# Tuning an antibody against a bacterial sensor kinase

The target is a bacterial heavy metal sensor signal transduction histidine kinase, or possibly one domain of it. The antibody Fv is modelled on a site formed by two helical stretches and a short loop.

Target sequence: MKTLLIEWQRLLDENKKTCPRCSSTEQEVEKAAASLARELKPFEIHVKLVKRAIKSETFRKDALQSNKIVIAGKTLEEWLGAETGQSACCEVCGDVECRTVEYAYQSHETIPSDLIVKAGLFAAAQVFSMKLPQVQRESPIKILTKKC

Starting design: VH: EVQLQQSGPELVQPGASVKISCKTSGYDFIYYVIHWVKQSHGKSLEWIGGILMVQNITSYKQSFKDKATLTVDKSSSTAYMELNSLTSEDSAVYYCATLASGYWGQGTLVTVSA VL: DILLTQSPAILSVSPGERVSFSCRASQSVSNRLHWFQQRINGSPRLLIEYASKLASGIPSRFSGSGSGTDFTLTINSVESEDIADYYCQQSEGQPVTFGSGTKLEIK

The two are predicted to dock like this:
């Protein structure tokens, strides 16, 4: 059985709380994982969601590590051909700017489940076809993901 | 707005083949799984199979493996189902759908004339 | 194949009444049971996913419960627009299967 691994990480404070965009994204990533599991069951692909907490030290060094989604080893933005941006964060995060997903001329602080599902289905296609040469691994993520 | 638009009704002879289209519109449908479902008159829904549109990867119910062929044209965001060797038992309404997202086409009536 | 048995085949109720639809699976499907509505001449419409989660845009008068083999769809106060056939569908086993359906009639 093939496994589609979805990893989502965010800053948690000492009370195990996170900022509103990450809290909202948690609901979206759970919804997306459930949808992907249902859609991919006929293809014998198991979906596994892993949620990780990052420490304040990691966050202070790179705030963009919070609210980051990785699917099958590539970022959400890489799968979508999107960019990683940033916007003013919540009080929990202090005066730094936090991750946004810049896609189709829209800036997403909360990462919508439909974008996660789209990326997951593209990644699942790569996982299922690992026995064959992978053209989609050369998809157009080259320019935007490198300029963050 | 996500929409699935199916081709129109078909009246066909026994033994013939028919190819039903399901044109997807809305944002990025190429990343969806399209399922096909048969509904015979007055009967429940029966899953035929599904296709992962981004890579033309298919899964079929065993009873439909020799009856149905699912394909996709990524450039037009259109999924297809071809039904071969038609008999009167194949007369039904056929739907394309994204089961988890709840989007369904309007259905395509196939009538196999005696 | 996992058989889904819906009962009764026909429910006839007055507007405003509470109604419940039963779906029984031939083996456990965990919470992977979903409900669809199909109005006359219409396509199926997702109502409930994963036994109890209300789908986007579905009125709160709809609810679902159950796990394993026994599942219930409930309409708290039936409205005339709820005249339809109702189907359960499981996604735990392969192939995907649907229930036989229950027709809701309004007196």
């Amino acid at each position: 059985m093939k496994t589609l691994l979805i990893e989502w990480q965010r800053l948690l404070d000492e009370n195990k709380k996170t900022c509103p965009r990450c809290s909202s994204t948690e609901q979206e990533v759970e919804k997306a994982a459930a949808s992907l599991a249902r859609e991919l069951k006929p293809f014998e692909i198991h979906v596994k969601l892993v949620k990780r907490a990052i420490k304040s030290e990691t966050f202070r060094k790179d705030a963009l590590q919070s609210n980051k989604i990785v699917i099958a080893g590539k970022t959400l933005e890489e799968w979508l051909g999107a960019e990683t941006g940033q916007s003013a964060c919540c009080e929990v995060c202090g005066d730094v700017e936090c991750r946004t997903v810049e896609y189709a001329y829209q800036s997403h602080e909360t990462i919508p489940s439909d974008l996660i599902v789209k990326a997951g289905l593209f990644a699942a296609a790569q996982v299922f076809s690992m026995k064959l040469p992978q053209v989609q691994r050369e998809s157009p993520i080259k320019i935007l993901t490198k300029k963050c | 707005e996500v929409q699935l638009q199916q081709s129109g009704p078909e009246l066909v002879q026994p033994g013939a083949s028919v190819k039903i289209s399901c044109k997807t519109s809305g944002y990025d449908f190429i990343y969806y799984v399209i399922h096909w479902v048969k509904q015979s008159h007055g009967k429940s829904l029966e899953w035929i199979g599904g296709i992962l549109m981004v890579q033309n990867i298919t899964s079929y119910k065993q009873s439909f493996k020799d009856k149905a062929t699912l394909t996709v044209d990524k450039s037009s965001s259109t999924a297809y189902m071809e039904l071969n060797s038609l008999t009167s038992e194949d007369s039904a309404v056929y739907y394309c759908a994204t089961l988890a997202s709840g989007y369904w086409g309007q259905g395509t009536l196939v009538t196999v004339s005696a | 194949d996992i058989l889904l048995t819906q009962s009764p085949a026909i429910l006839s109720v007055s507007p405003g009444e509470r109604v419940s639809f039963s779906c029984r699976a031939s083996q456990s499907v965990s919470n992977r049971l979903h409900w669809f509505q199909q109005r006359i001449n219409g396509s199926p419409r997702l109502l409930i996913e994963y036994a109890s989660k209300l789908a986007s845009g579905i009125p709160s008068r709809f609810s679902g419960s159950g796990s394993g083999t026994d599942f219930t769809l409930t309409i708290n106060s039936v409205e005339s627009e709820d005249i339809a056939d109702y189907y359960c569908q499981q996604s735990e086993g392969q192939p995907v299967t649907f229930g036989s359906g229950t027709k809701l009639e309004i007196k």

All structures and binding changes here are computed, not measured. Residues are numbered sequentially along each chain. Each step is compared with the baseline, the best design so far.

## Heavy-chain I57→R

What does heavy-chain I57→R do in CDR-H2? Predicted affinity is much lower. The isoleucine rests against target F43, whereas the arginine variant cannot be placed with confidence. A long, charged side chain is probably a poor substitute for a compact hydrophobic one beside this ring. The starting design remains the baseline.

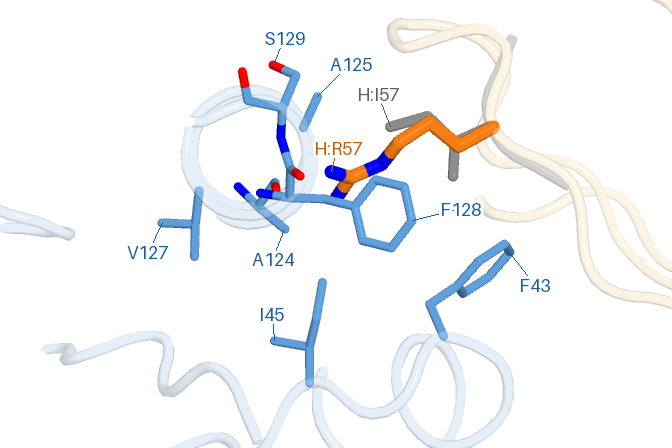
Heavy-chain I57→R near target F43 and F128, with the old side chain gray, the new one orange and target residues blue. Throughout, dashed lines are the polar contacts of just the one model drawn; the discussion ignores those that don't recur across predictions.

## Heavy-chain V54→L and I57→R

What if heavy-chain V54→L accompanies I57→R? The pair is predicted to weaken binding greatly. In the baseline, V54 touches target F122 and I57 touches target F43; the variant has no reliable pose. Leucine fails to rescue the arginine, though its own effect is unknown, and both swaps are dropped.

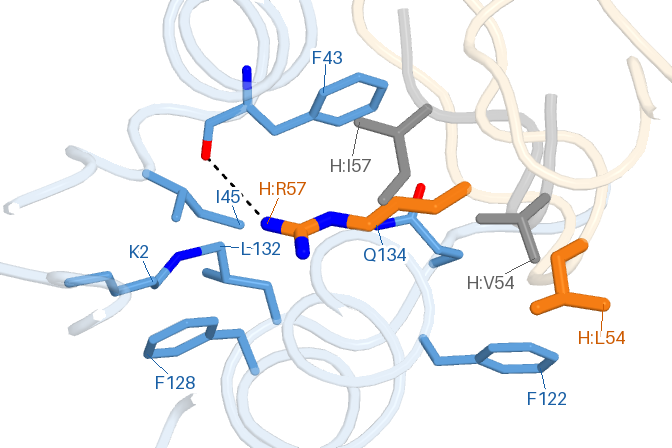
Heavy-chain V54→L and I57→R with target F43, F122 and F128.

## Heavy-chain A100→L

How does CDR-H3 take heavy-chain A100→L? Predicted affinity decreases. Alanine fits against S35, R38 and E39 on a target helix. The leucine's contacts are uncertain, but its larger, oily side chain may crowd this polar patch. Alanine stays.

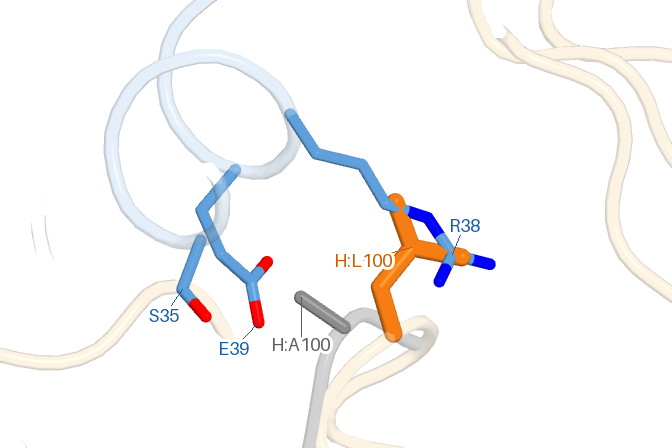
Heavy-chain A100→L beside target S35, R38 and E39.

## Heavy-chain S59→G

What follows from heavy-chain S59→G in CDR-H2? Predicted affinity decreases sharply. Serine hydrogen-bonds to the backbone of target P42 and lies against both P42 and F43. No dependable pose emerges with glycine, which lacks the hydroxyl and may also loosen the antibody's backbone. Serine is kept.

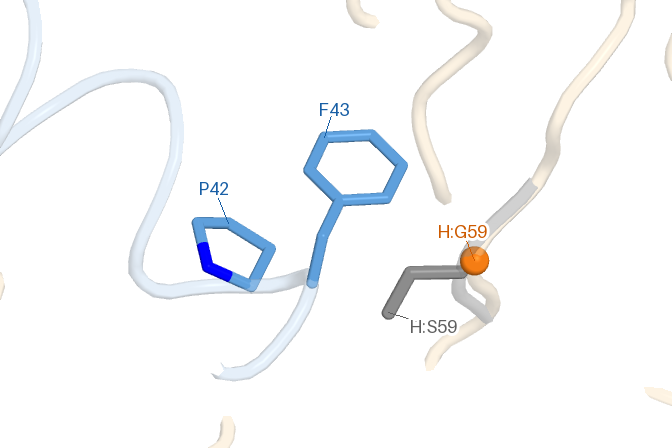
Heavy-chain S59→G next to target P42 and F43.

## Heavy-chain M53→V

Does heavy-chain M53→V, also in CDR-H2, make a difference? It is predicted to strengthen binding greatly, and the variant becomes the baseline. Neither methionine nor valine makes steady contact with the target, so the changes appear elsewhere. Heavy-chain Y27, V33 and H35 gain contacts with target K118, L121 and P42, respectively. Meanwhile, heavy-chain D28 loses its salt bridge to target K118, and heavy-chain S59 no longer leans on target P42.

The shorter, β-branched valine may reshape the loop and change how the antibody sits, but the contacts alone do not explain so large a gain.

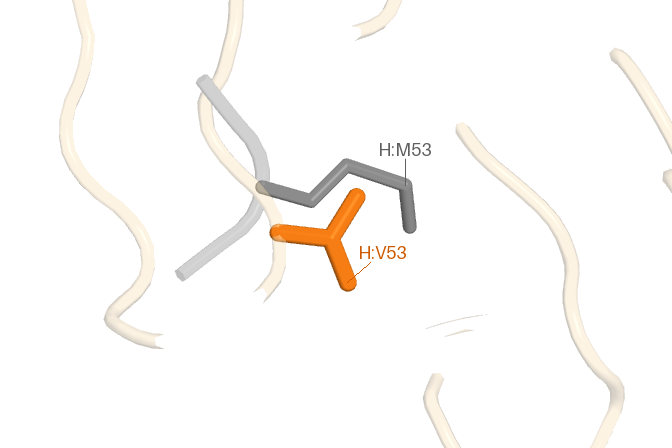
Heavy-chain M53→V, with no target residue close enough to be drawn.

## Light-chain Y50→I

What happens with light-chain Y50→I in CDR-L2? Predicted affinity is far lower. Tyrosine hydrogen-bonds to the backbone of target A34 and covers A34 and R38. The variant's placement is unresolved, but isoleucine offers neither a hydroxyl nor a broad ring, which plausibly accounts for the loss. Tyrosine remains.

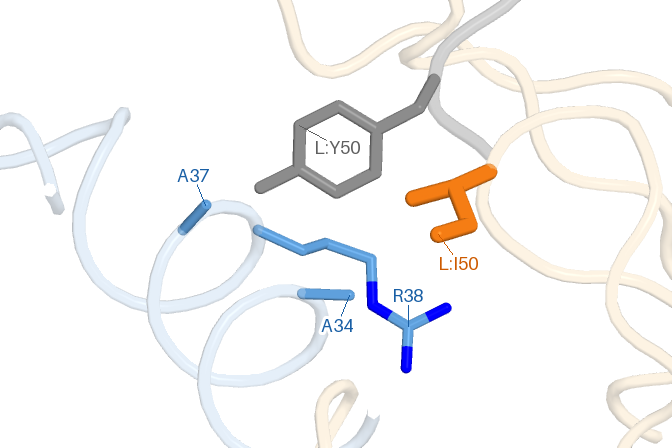
Light-chain Y50→I with target A34, A37 and R38.

## Heavy-chain Y31→D

How does heavy-chain Y31→D fare in CDR-H1? The swap is predicted to weaken binding. Tyrosine lies against target K118 and F122; aspartate keeps the K118 contact and adds a salt bridge to it, but gives up F122. Heavy-chain D28 also regains its bridge to K118, and heavy-chain L52 reaches target A124. However, heavy-chain Y27 loses its hydrogen bond to target D114 and its packing against D114 and K118.

The new charge pairs apparently do not repay what the two rings provided, so the baseline stands.

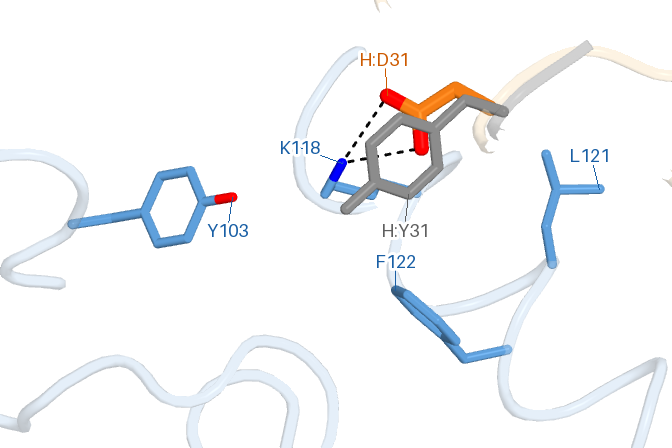
Heavy-chain Y31→D among target Y103, K118, L121 and F122.

## Heavy-chain V33→T and light-chain N31→T

What comes of pairing heavy-chain V33→T with light-chain N31→T? Predicted affinity decreases steeply, and neither swap is kept. V33, in CDR-H1, nestles against target E39, F43 and L121, while N31, in CDR-L1, has no lasting target contact. A hydroxyl in the valine's largely hydrophobic surroundings is a possible cause, but the variant lacks a trustworthy pose and neither swap is tested alone.

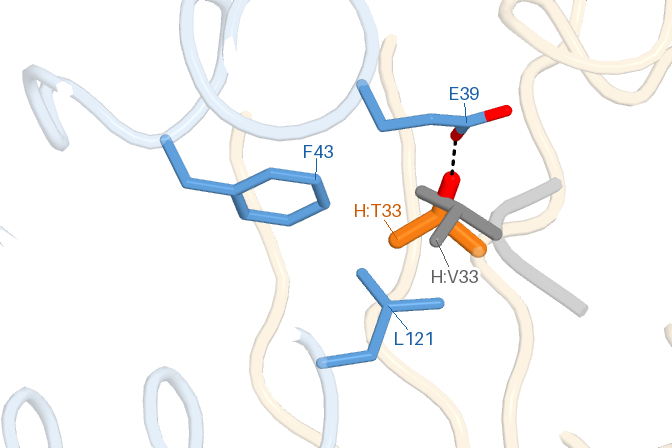
Heavy-chain V33→T with target E39, F43 and L121.

## Heavy-chain Y31→L

What about heavy-chain Y31→L? Predicted affinity is much lower, so the baseline holds. Leucine touches target K118 and F122, just as tyrosine does. Elsewhere, heavy-chain Y27 loses its hydrogen bond and packing with target D114, and light-chain Y50 loses contact with target R38. Reaching the same neighbours seems insufficient here; a flat ring may support the wider interface in a way that a branched side chain cannot.

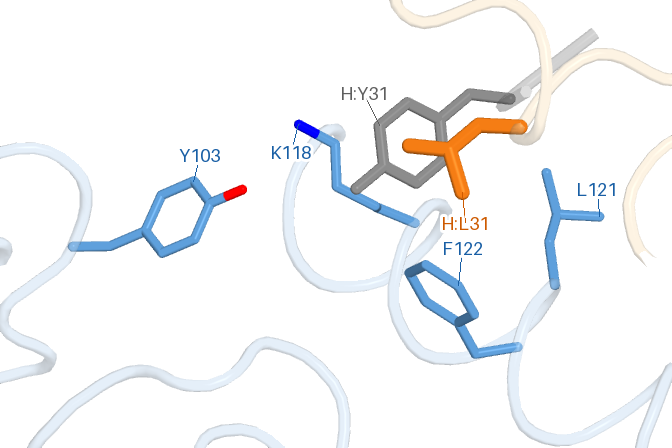
Heavy-chain Y31→L near target K118, L121 and F122.

## Heavy-chain G50→Q

How does CDR-H2 respond to heavy-chain G50→Q? The swap is predicted to weaken binding greatly, and glycine stays. Glycine only brushes target F43, and the glutamine variant's position on the target is uncertain. Having no side chain here may leave the room that the target's loop needs, which glutamine would take up.

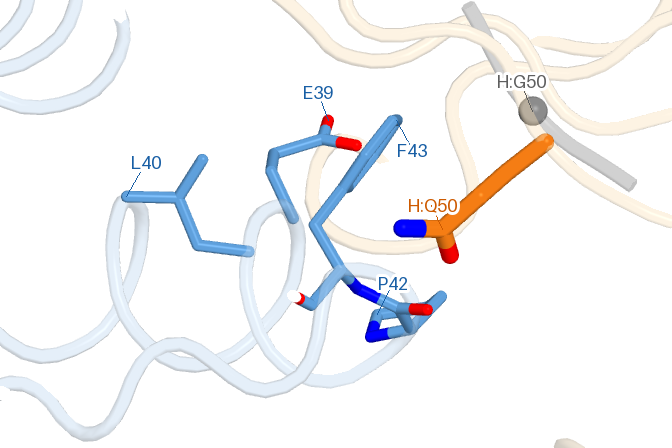
Heavy-chain G50→Q beside target E39, L40, P42 and F43.

## Heavy-chain Y31→F and light-chain Q94→P

Where do heavy-chain Y31→F and light-chain Q94→P lead together? Predicted affinity increases, and both swaps enter the baseline. Phenylalanine keeps the contacts with target K118 and F122 and adds L121. In CDR-L3, glutamine touches target P42 and hydrogen-bonds to its backbone, whereas proline only grazes target K41 and E44.

A ring without a hydroxyl may suit the hydrophobic helix face, and proline may stiffen its loop. Because the swaps arrive together, neither can take the credit.

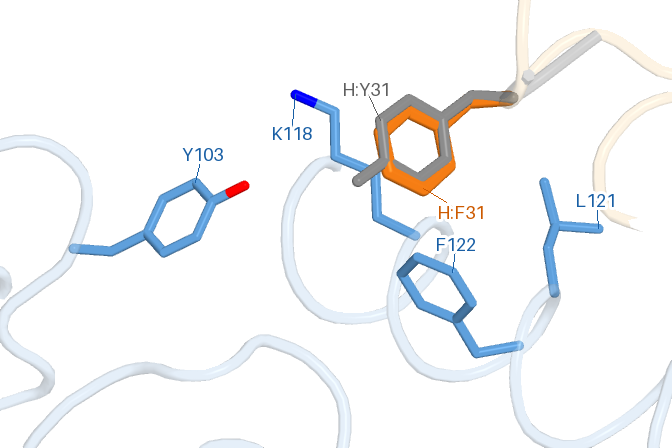
Heavy-chain Y31→F with target K118, L121 and F122.

## Heavy-chain I57→R and light-chain G93→S

What does this baseline make of heavy-chain I57→R with light-chain G93→S? Predicted affinity is far lower, and both swaps are dropped. The isoleucine now sits against target F43, A125 and F128, while the CDR-L3 glycine skims target K41. The variant cannot be placed reliably. The result fits the earlier loss with arginine alone, leaving serine's effect unknown.

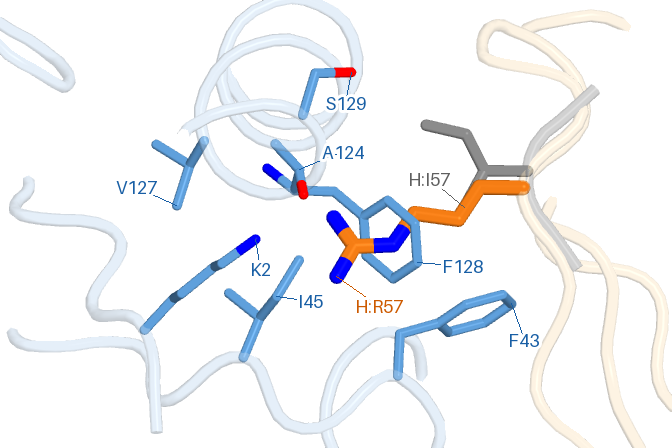
Heavy-chain I57→R near target F43, A124 and F128.

## Heavy-chain I57→R and S101→M

And if heavy-chain I57→R comes with heavy-chain S101→M? Predicted affinity decreases sharply, leaving the baseline unchanged. The CDR-H3 serine has only a glancing contact with target E39, and no clear pose emerges for the variant. Methionine might crowd that spot, but losing the isoleucine's hydrophobic fit could be enough by itself.

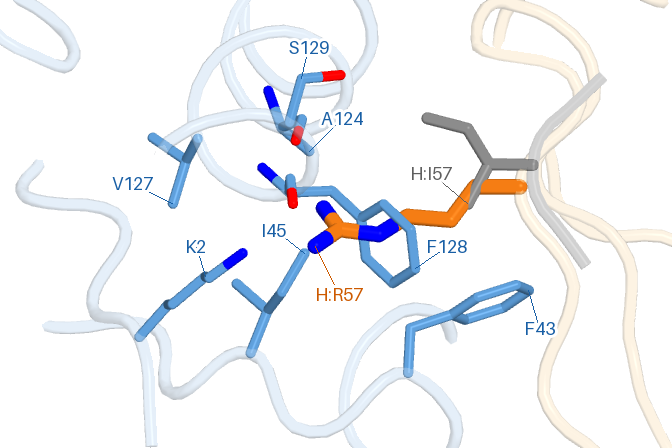
Heavy-chain I57→R among target F43, I45 and F128.

## Heavy-chain V54→L and I57→R on the current baseline

How do heavy-chain V54→L and I57→R behave on the current baseline? They are predicted to weaken binding, and neither is kept. Leucine retains valine's contact with target F122 and adds L121. Arginine touches target F128 and M130 but gives up the isoleucine's contacts with F43 and A125, and heavy-chain H35 parts from target P42. The added contacts seem not to make up for those lost around the target's loop.

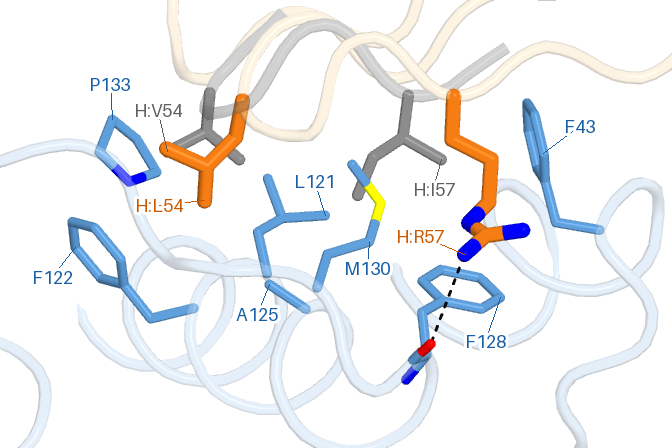
Heavy-chain V54→L and I57→R with target F43, L121, F122, F128 and M130.

## Heavy-chain I57→R and light-chain V96→I

What results from heavy-chain I57→R with light-chain V96→I? Predicted affinity is much lower, so the baseline stands. In CDR-L3, isoleucine meets target P42 as valine does. The arginine touches target F43 and hydrogen-bonds to its backbone, but loses A125 and F128 and comes close to the positive charge of target K2.

Heavy-chain L52 and S59 gain contacts with target L40 and P42, respectively, and light-chain E92 forms a salt bridge with target K41. However, heavy-chain Y27 loses its hold on target D114, and heavy-chain F31 leaves target L121. Repulsion and lost packing probably outweigh the gains, though the two swaps' shares are unknown.

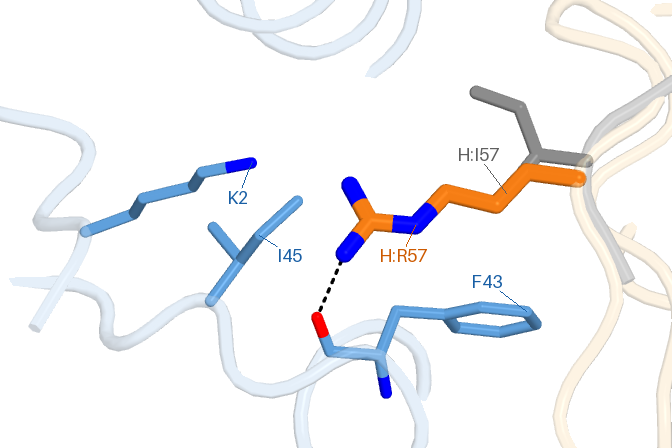
Heavy-chain I57→R beside target K2, F43 and I45.

## What the target wants from a binder

The best design carries heavy-chain Y31→F and M53→V with light-chain Q94→P. Its predicted affinity is far higher than the starting design's, and its interface is modelled with moderate confidence.

Final design: VH: EVQLQQSGPELVQPGASVKISCKTSGYDFIFYVIHWVKQSHGKSLEWIGGILVVQNITSYKQSFKDKATLTVDKSSSTAYMELNSLTSEDSAVYYCATLASGYWGQGTLVTVSA VL: DILLTQSPAILSVSPGERVSFSCRASQSVSNRLHWFQQRINGSPRLLIEYASKLASGIPSRFSGSGSGTDFTLTINSVESEDIADYYCQQSEGPPVTFGSGTKLEIK

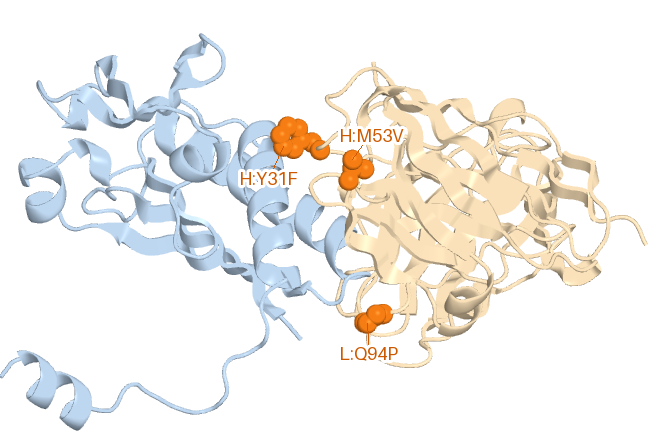
The final complex, with the target pale blue, the antibody pale orange and the changed side chains as orange spheres.

The predictions favor hydrophobic cover for target F43, L121, F122, A125 and F128, supplied largely by heavy-chain F31, V33, L52, V54 and I57. On the heavy chain, they prefer an aromatic ring at 31, valine over methionine at 53, the hydroxyl-bearing serine at 59, and small residues at 50 and 100.

The target's charged residues take polar partners in the model. Light-chain H34, E49 and Q89 surround target R38, heavy-chain H35 and the CDR-H3 backbone hydrogen-bond to target E39, and heavy-chain Y27 meets target D114. Beside target A34, light-chain Y50 is favored over isoleucine.

The predictions argue against arginine at heavy-chain 57, glycine at heavy-chain 59, bulk at heavy-chain 50 or 100, and trading the ring at heavy-chain 31 for leucine or aspartate, even when that adds a salt bridge.